Editing a nanobody against a Xaa-Pro dipeptidyl-peptidase C-terminal domain

The target was a Xaa-Pro dipeptidyl-peptidase C-terminal domain-containing protein from unclassified Lentisphaerota.

Target sequence: MKAERTWRDGDTVEIDMPAKLAVTVWPRTGSVTVDRGPLSYSVRIEEDWHRAGGTDTWPEWEVFPKSPWNYGLAIDRADPVASLEVKEKPVSTTQPWTLDAVPIEITAHARRIPNWRIEDNTVQALRQSPVRSDQPEETIRMVPLGCARLRMSCLPVIDNGPDAREW

Starting nanobody, numbered sequentially rather than by an antibody scheme: QVQLVESGGGLVQAGGSLRLSCTASGYTVSNLNIAWYRQAPGKERELVAAIYSEGIRLYADSVKGRFTISRDNTKNTVSLQMDSLKPEDTAVYYCNAPFPYYPPSGEYNFWGQGTQVTVSS

All structures and binding effects described here were predicted, and none should be taken as a laboratory result.

Round 1 made the edits N33I/A97V/P98L, and predicted affinity fell sharply. The binder's N33 in CDR1 and P98 in CDR3 had rested against the target's W97, which binder A97 only grazed. The variant could not be placed reliably. Crowding around the tryptophan was plausible, but no single edit could be blamed.

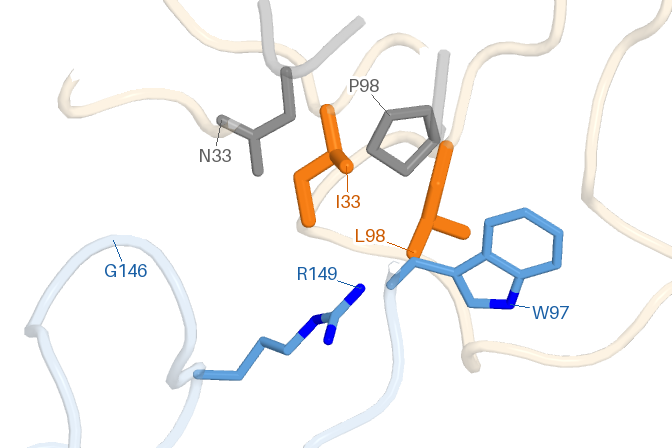
N33->I and P98->L beside target W97, G146 and R149, with old side chains gray, new ones orange and target residues blue. Each close-up shows one of several predicted models, with close polar atoms joined by dashes; some don't hold up in repeat predictions, and the text doesn't count them.

Round 2 tried P98->K alone, a large predicted loss against the starting design, which remained the incumbent. A compact ring touching target W97 had become a long, charged chain, and no dependable pose emerged. I inferred that this spot had little tolerance for such a side chain.

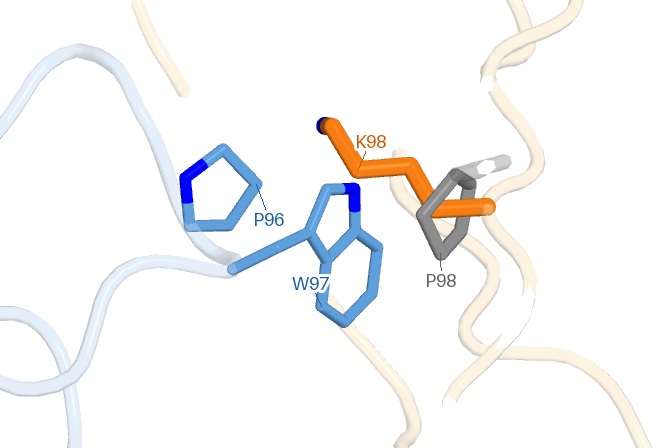
P98->K laid onto the earlier pose, with target P96 and W97.

With A35->I/P103->F in round 3, computed binding went down steeply. The binder's A35 had touched target W97, and its CDR3 residue P103 had lain against target W49 and W61. Both replacements were hydrophobic but bigger, so either may have overfilled a snug site, though the pose was too uncertain to tell.

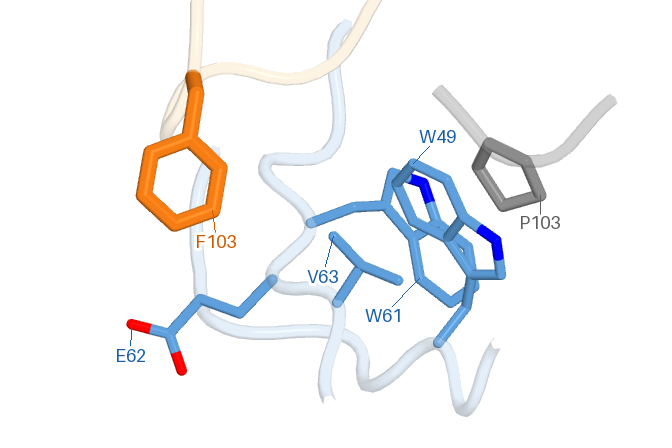
P103->F laid onto the earlier pose, with target W49, W61, E62 and V63.

Round 4, N31->D/I34->M/P98->R, gave a much poorer predicted binder, again without a trustworthy pose. In CDR1, N31 had made no lasting contact and I34 had only brushed target W97. Arginine at binder position 98 was the natural suspect, given the lysine result, but it was not tested alone.

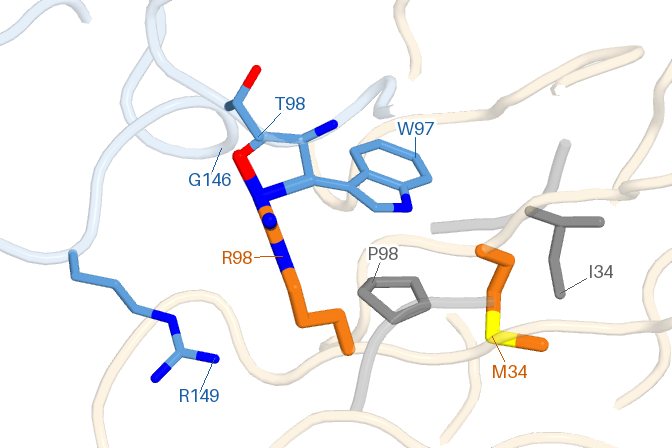
P98->R and I34->M with target W97, T98, G146 and R149.

In round 5, the CDR2 edits Y52->W/R57->K were predicted to stabilize the complex, and the variant became the incumbent. Binder Y52 had hydrogen-bonded to the backbone of target P96 and packed against target W97 and C147. Tryptophan gave up the bond but spread across target P96, W97, P103 and C147. Binder K57 lacked the arginine's salt bridge to target E14 and only skimmed target P103. Broader nonpolar contact may have outweighed the lost polar bonds, although the credit belonged to the pair.

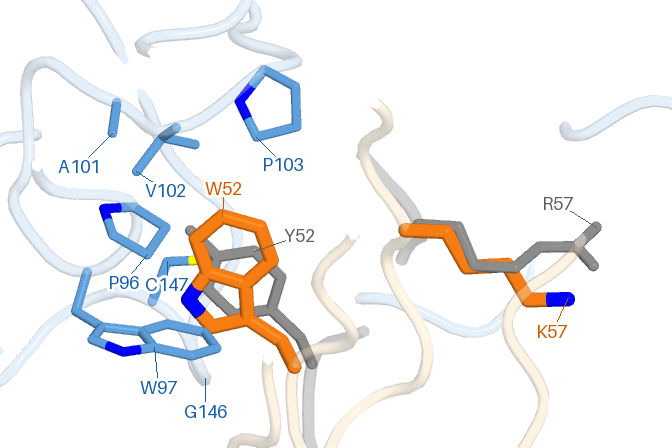
Y52->W and R57->K with target P96, W97, A101, V102, P103, G146 and C147.

Round 6 introduced A35->Y/P104->Q, and predicted affinity dropped far below the incumbent's. The binder's P104 in CDR3 had nestled among target W49, W97, T98 and R149, an aromatic-rich setting that suits proline's ring. Polar glutamine there, or a bulky tyrosine in place of A35 beside target W97, could have explained the lack of a reliable pose.

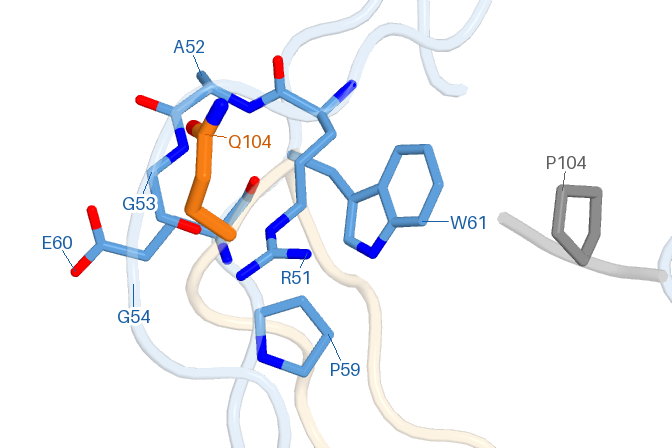
P104->Q laid onto the earlier pose, with target R51, A52, G53, G54, P59, E60 and W61.

Round 7 brought E54->D/P98->L and a predicted loss. In CDR2, aspartate kept the glutamate's contacts with target L39 and G146, including the hydrogen bond to the latter's backbone, and leucine still met target W97. Binder P104 gained a backbone hydrogen bond to target Q95 but left target R149, while binder F99 left target W58. The cost may therefore have come from a disturbed CDR3.

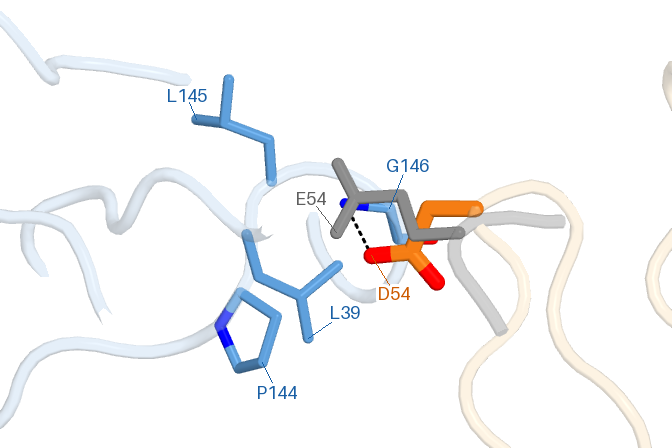
E54->D with target L39, P144, L145 and G146.

The edits of round 8, W52->L/K57->D, were predicted to destabilize the complex greatly. Of the tryptophan's target partners, leucine retained only W97, and the aspartate found no steady partner. New hydrogen bonds from binder N33 and Y37 to the target backbone did not compensate. Position 52 seemed to need an aromatic ring, though the charge reversal at 57 may also have mattered.

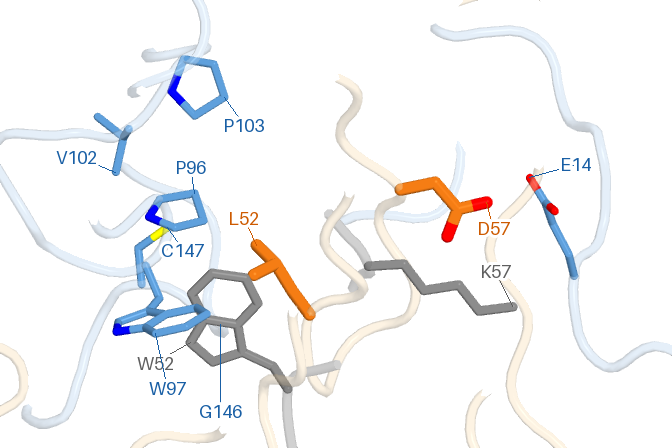
W52->L and K57->D with target E14, P96, W97, V102, P103, G146 and C147.

Round 9 tested P98->G by itself, and computed binding went down. Glycine scarcely reached target W97, and the nanobody shifted. Its Y27 picked up target W58, but its framework L47 came away from target T93 and P96, and its E54 from target L39. In this background, the freedom that glycine gives a loop apparently cost more packing than it supplied.

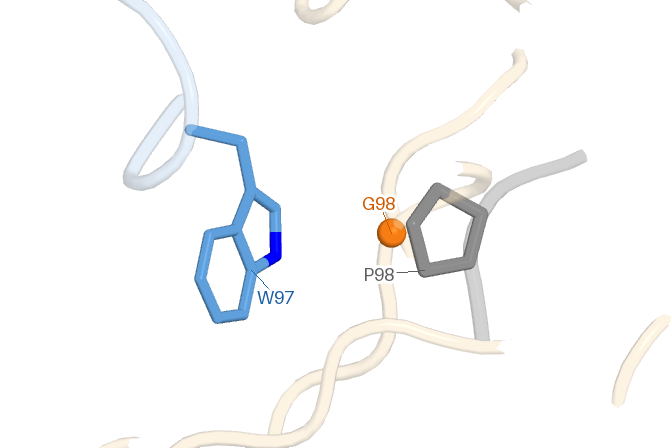
P98->G beside target W97.

A35->R/E54->I, in round 10, made a far poorer predicted binder that could not be positioned with confidence. Arginine put bulk and charge where a methyl group had met target W97, and isoleucine could not reproduce the glutamate's hydrogen bond to target G146. Every enlargement of binder A35 had now gone badly, though always alongside another edit.

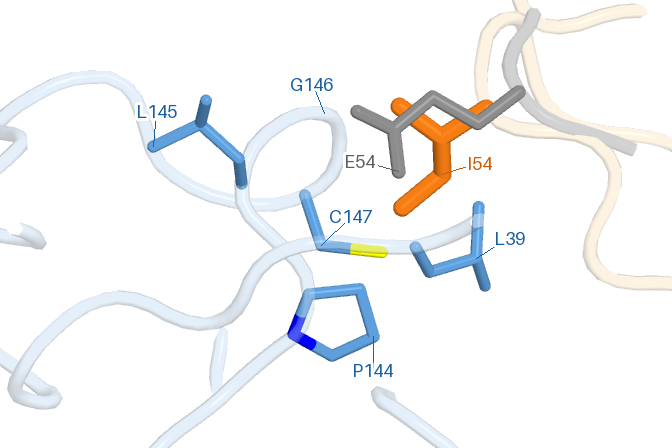
E54->I laid onto the earlier pose, with target L39, P144, L145, G146 and C147.

Round 11 isolated I34->M, and predicted affinity fell. Methionine, like isoleucine, made only glancing contact with target W97, while the binder's Y108 in CDR3 lost its packing against target P59. Position 34 usually points into a nanobody's core, so the effect was probably indirect.

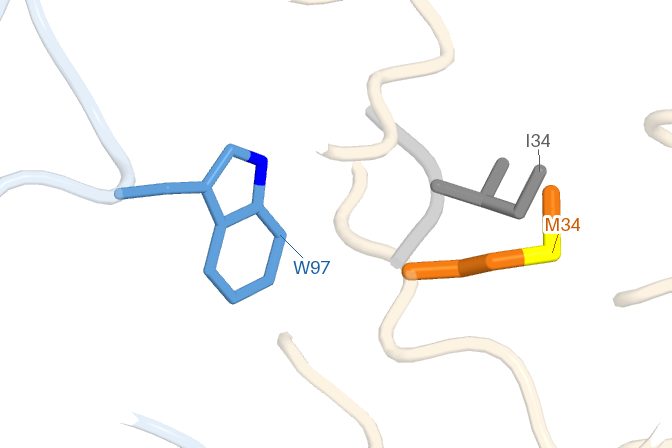
I34->M beside target W97.

Round 12 combined N31->D/W52->Y/P98->R, for a large predicted loss. Binder D31 stayed clear of the target, Y52 recovered its original contacts, and R98 lay against target W97 in a shifted pose. Binder Y101 reached target R149, but binder E54 and Y102 lost their hydrogen bonds to the target backbone, and binder P104 left target W49. This again cast suspicion on a long, basic residue at 98.

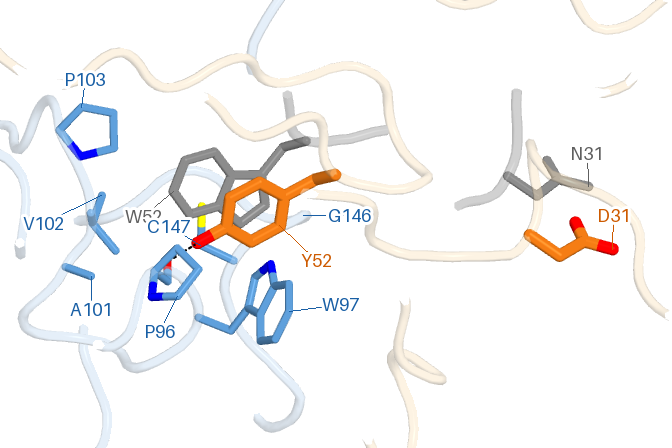
W52->Y and N31->D with target P96, W97, A101, V102, P103, G146 and C147.

For W52->Y/Y108->P in round 13, computed binding went down. Binder Y52 again traded the tryptophan's wider packing for a hydrogen bond to target P96, and binder Y37 bonded to the backbone of target T94. Proline at 108 made no stable contact where tyrosine had covered target P59 and W61. Losing that aromatic face was a likely cost, though not an isolated one.

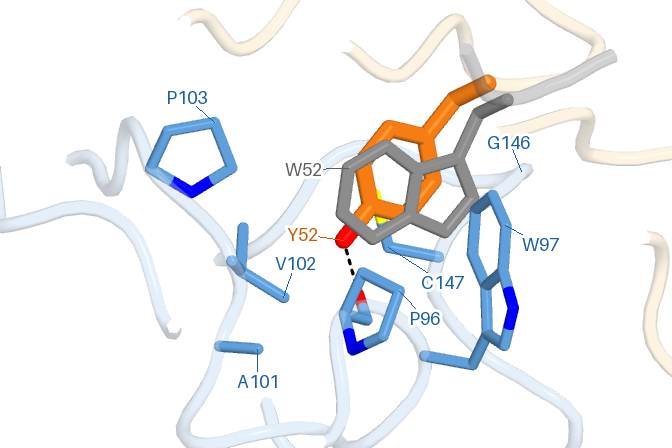
W52->Y with target P96, W97, A101, V102, P103, G146 and C147.

Round 14 made N33->D/Y102->F/G106->T, which was predicted to destabilize the complex severely. Binder D33 still touched target W97, but now placed a charge against the ring. In CDR3, F102 kept the packing on target P59 and W61 but had no hydroxyl to bond with the P59 backbone, and T106 merely grazed target T94 and Q95. Contacts with target T93, W58 and R149 also lapsed, leaving several possible causes.

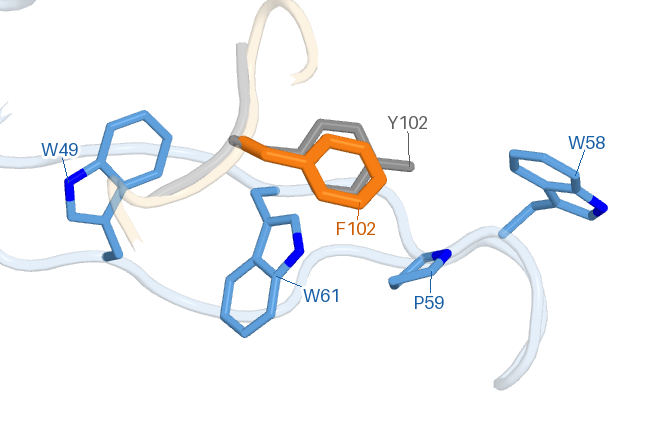
Y102->F with target W49, W58, P59 and W61.

After N33->Y/F99->S in round 15, predicted affinity fell a long way. Binder Y33 reached target G146 as well as W97, and S99 exchanged the phenylalanine's packing on target W58 for a backbone hydrogen bond to target R149. The pose moved, pulling binder L47 off target P96 and binder A50 off target W97, and breaking the bond from binder E54 to target G146. The new contacts seemed to have come at the expense of the central fit.

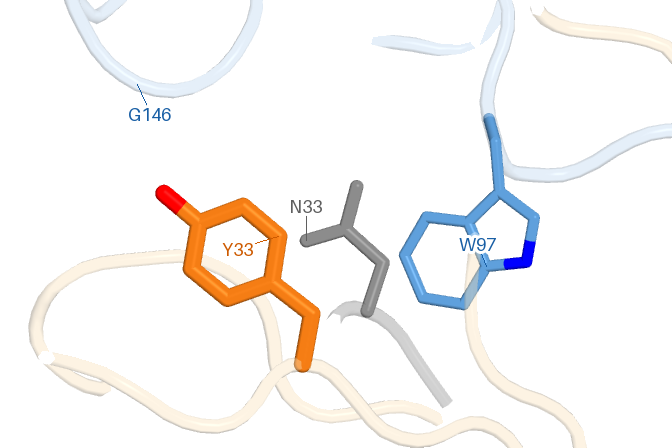
N33->Y with target W97 and G146.

Round 16 changed only G106->D, a predicted gain that made this variant the incumbent. The aspartate in CDR3, like the glycine, hardly touched target Q95. Elsewhere, binder Y37 bonded to the backbone of target T94 and binder A50 met target P96, while contacts with target T93 and R149 were lost. The Y37 bond had also appeared in losing variants, so the contacts offered no clear explanation.

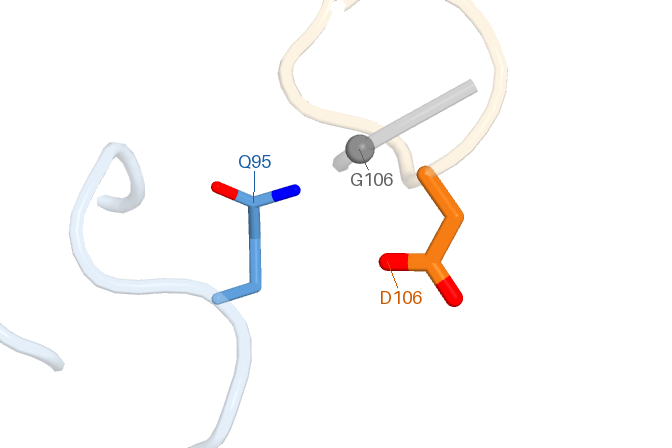
G106->D beside target Q95.

Round 17 applied I34->M/W52->Y and produced a poorer predicted binder. Binder M34 remained at the margin of target W97, and Y52 regained its bond to target P96 while covering less surface than tryptophan. The hydrogen bond from binder N96 to target W97 disappeared, suggesting a less secure hold on that ring.

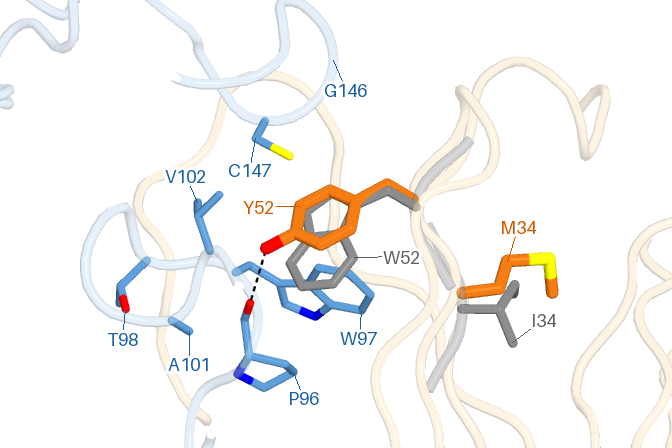
W52->Y and I34->M with target P96, W97, T98, A101, V102, G146 and C147.

In round 18, I34->M/W52->Y/P98->G raised predicted affinity, and the variant replaced the incumbent. Binder M34 and G98 only brushed target W97, and Y52 packed against target W97 and C147 without its backbone bond. The nanobody shifted and engaged its framework differently: L47 formed a backbone-to-backbone hydrogen bond with target V91, E44 met target S92, and Y37 swapped its bond to target T94 for packing on target P96. Binder L47 and A50 both left that proline. Only G98 separated this variant from round 17, so glycine helped here despite hurting in round 9. Perhaps its flexibility opened a pose that paid off only with the right surrounding residues.

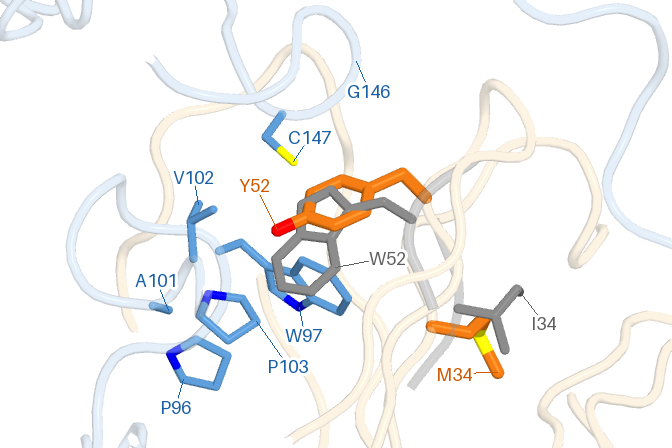
W52->Y and I34->M with target P96, W97, A101, V102, P103, G146 and C147.

That variant was the best overall, a far better predicted binder than the start, with a confidently modelled interface. It carried I34->M/R57->K/P98->G/G106->D, with position 52 back at tyrosine.

Final sequence: QVQLVESGGGLVQAGGSLRLSCTASGYTVSNLNMAWYRQAPGKERELVAAIYSEGIKLYADSVKGRFTISRDNTKNTVSLQMDSLKPEDTAVYYCNAGFPYYPPSDEYNFWGQGTQVTVSS

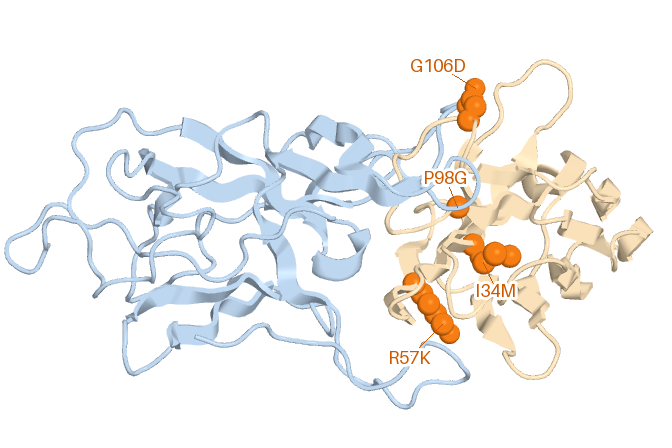
The whole final complex, with the target pale blue, the binder pale orange and side chains that differ from the start shown as orange spheres.

The predictions favored a close fit around the target's W97, supplied by compact N33, A35 and A50, an aromatic residue at 52 and a hydrogen bond from N96, all on the binder. The neighboring target P96 was covered by binder Y37, N96, N109 and W111. Target W49, P59 and W61 formed another patch suited to rings, met by the binder's Y102, P103, P104 and Y108, with both tyrosines also making hydrogen bonds. Around these patches, the best model had binder I56 against target L39, backbone bonds to target V91 and R149, and salt bridges from binder E54 to target R151 and from binder K64 to target E88, although no edit tested those bridges.

The predictions argued most directly against a long, basic residue at binder position 98. On the evidence of combined edits, they also disfavored bulk at 33 or 35, leucine at 52, and replacing the rings at 102, 103, 104 or 108. They favored aspartate over glycine at 106, but glycine at 98 only in the right company, so an edit that lost in one background could still be worth retrying in another.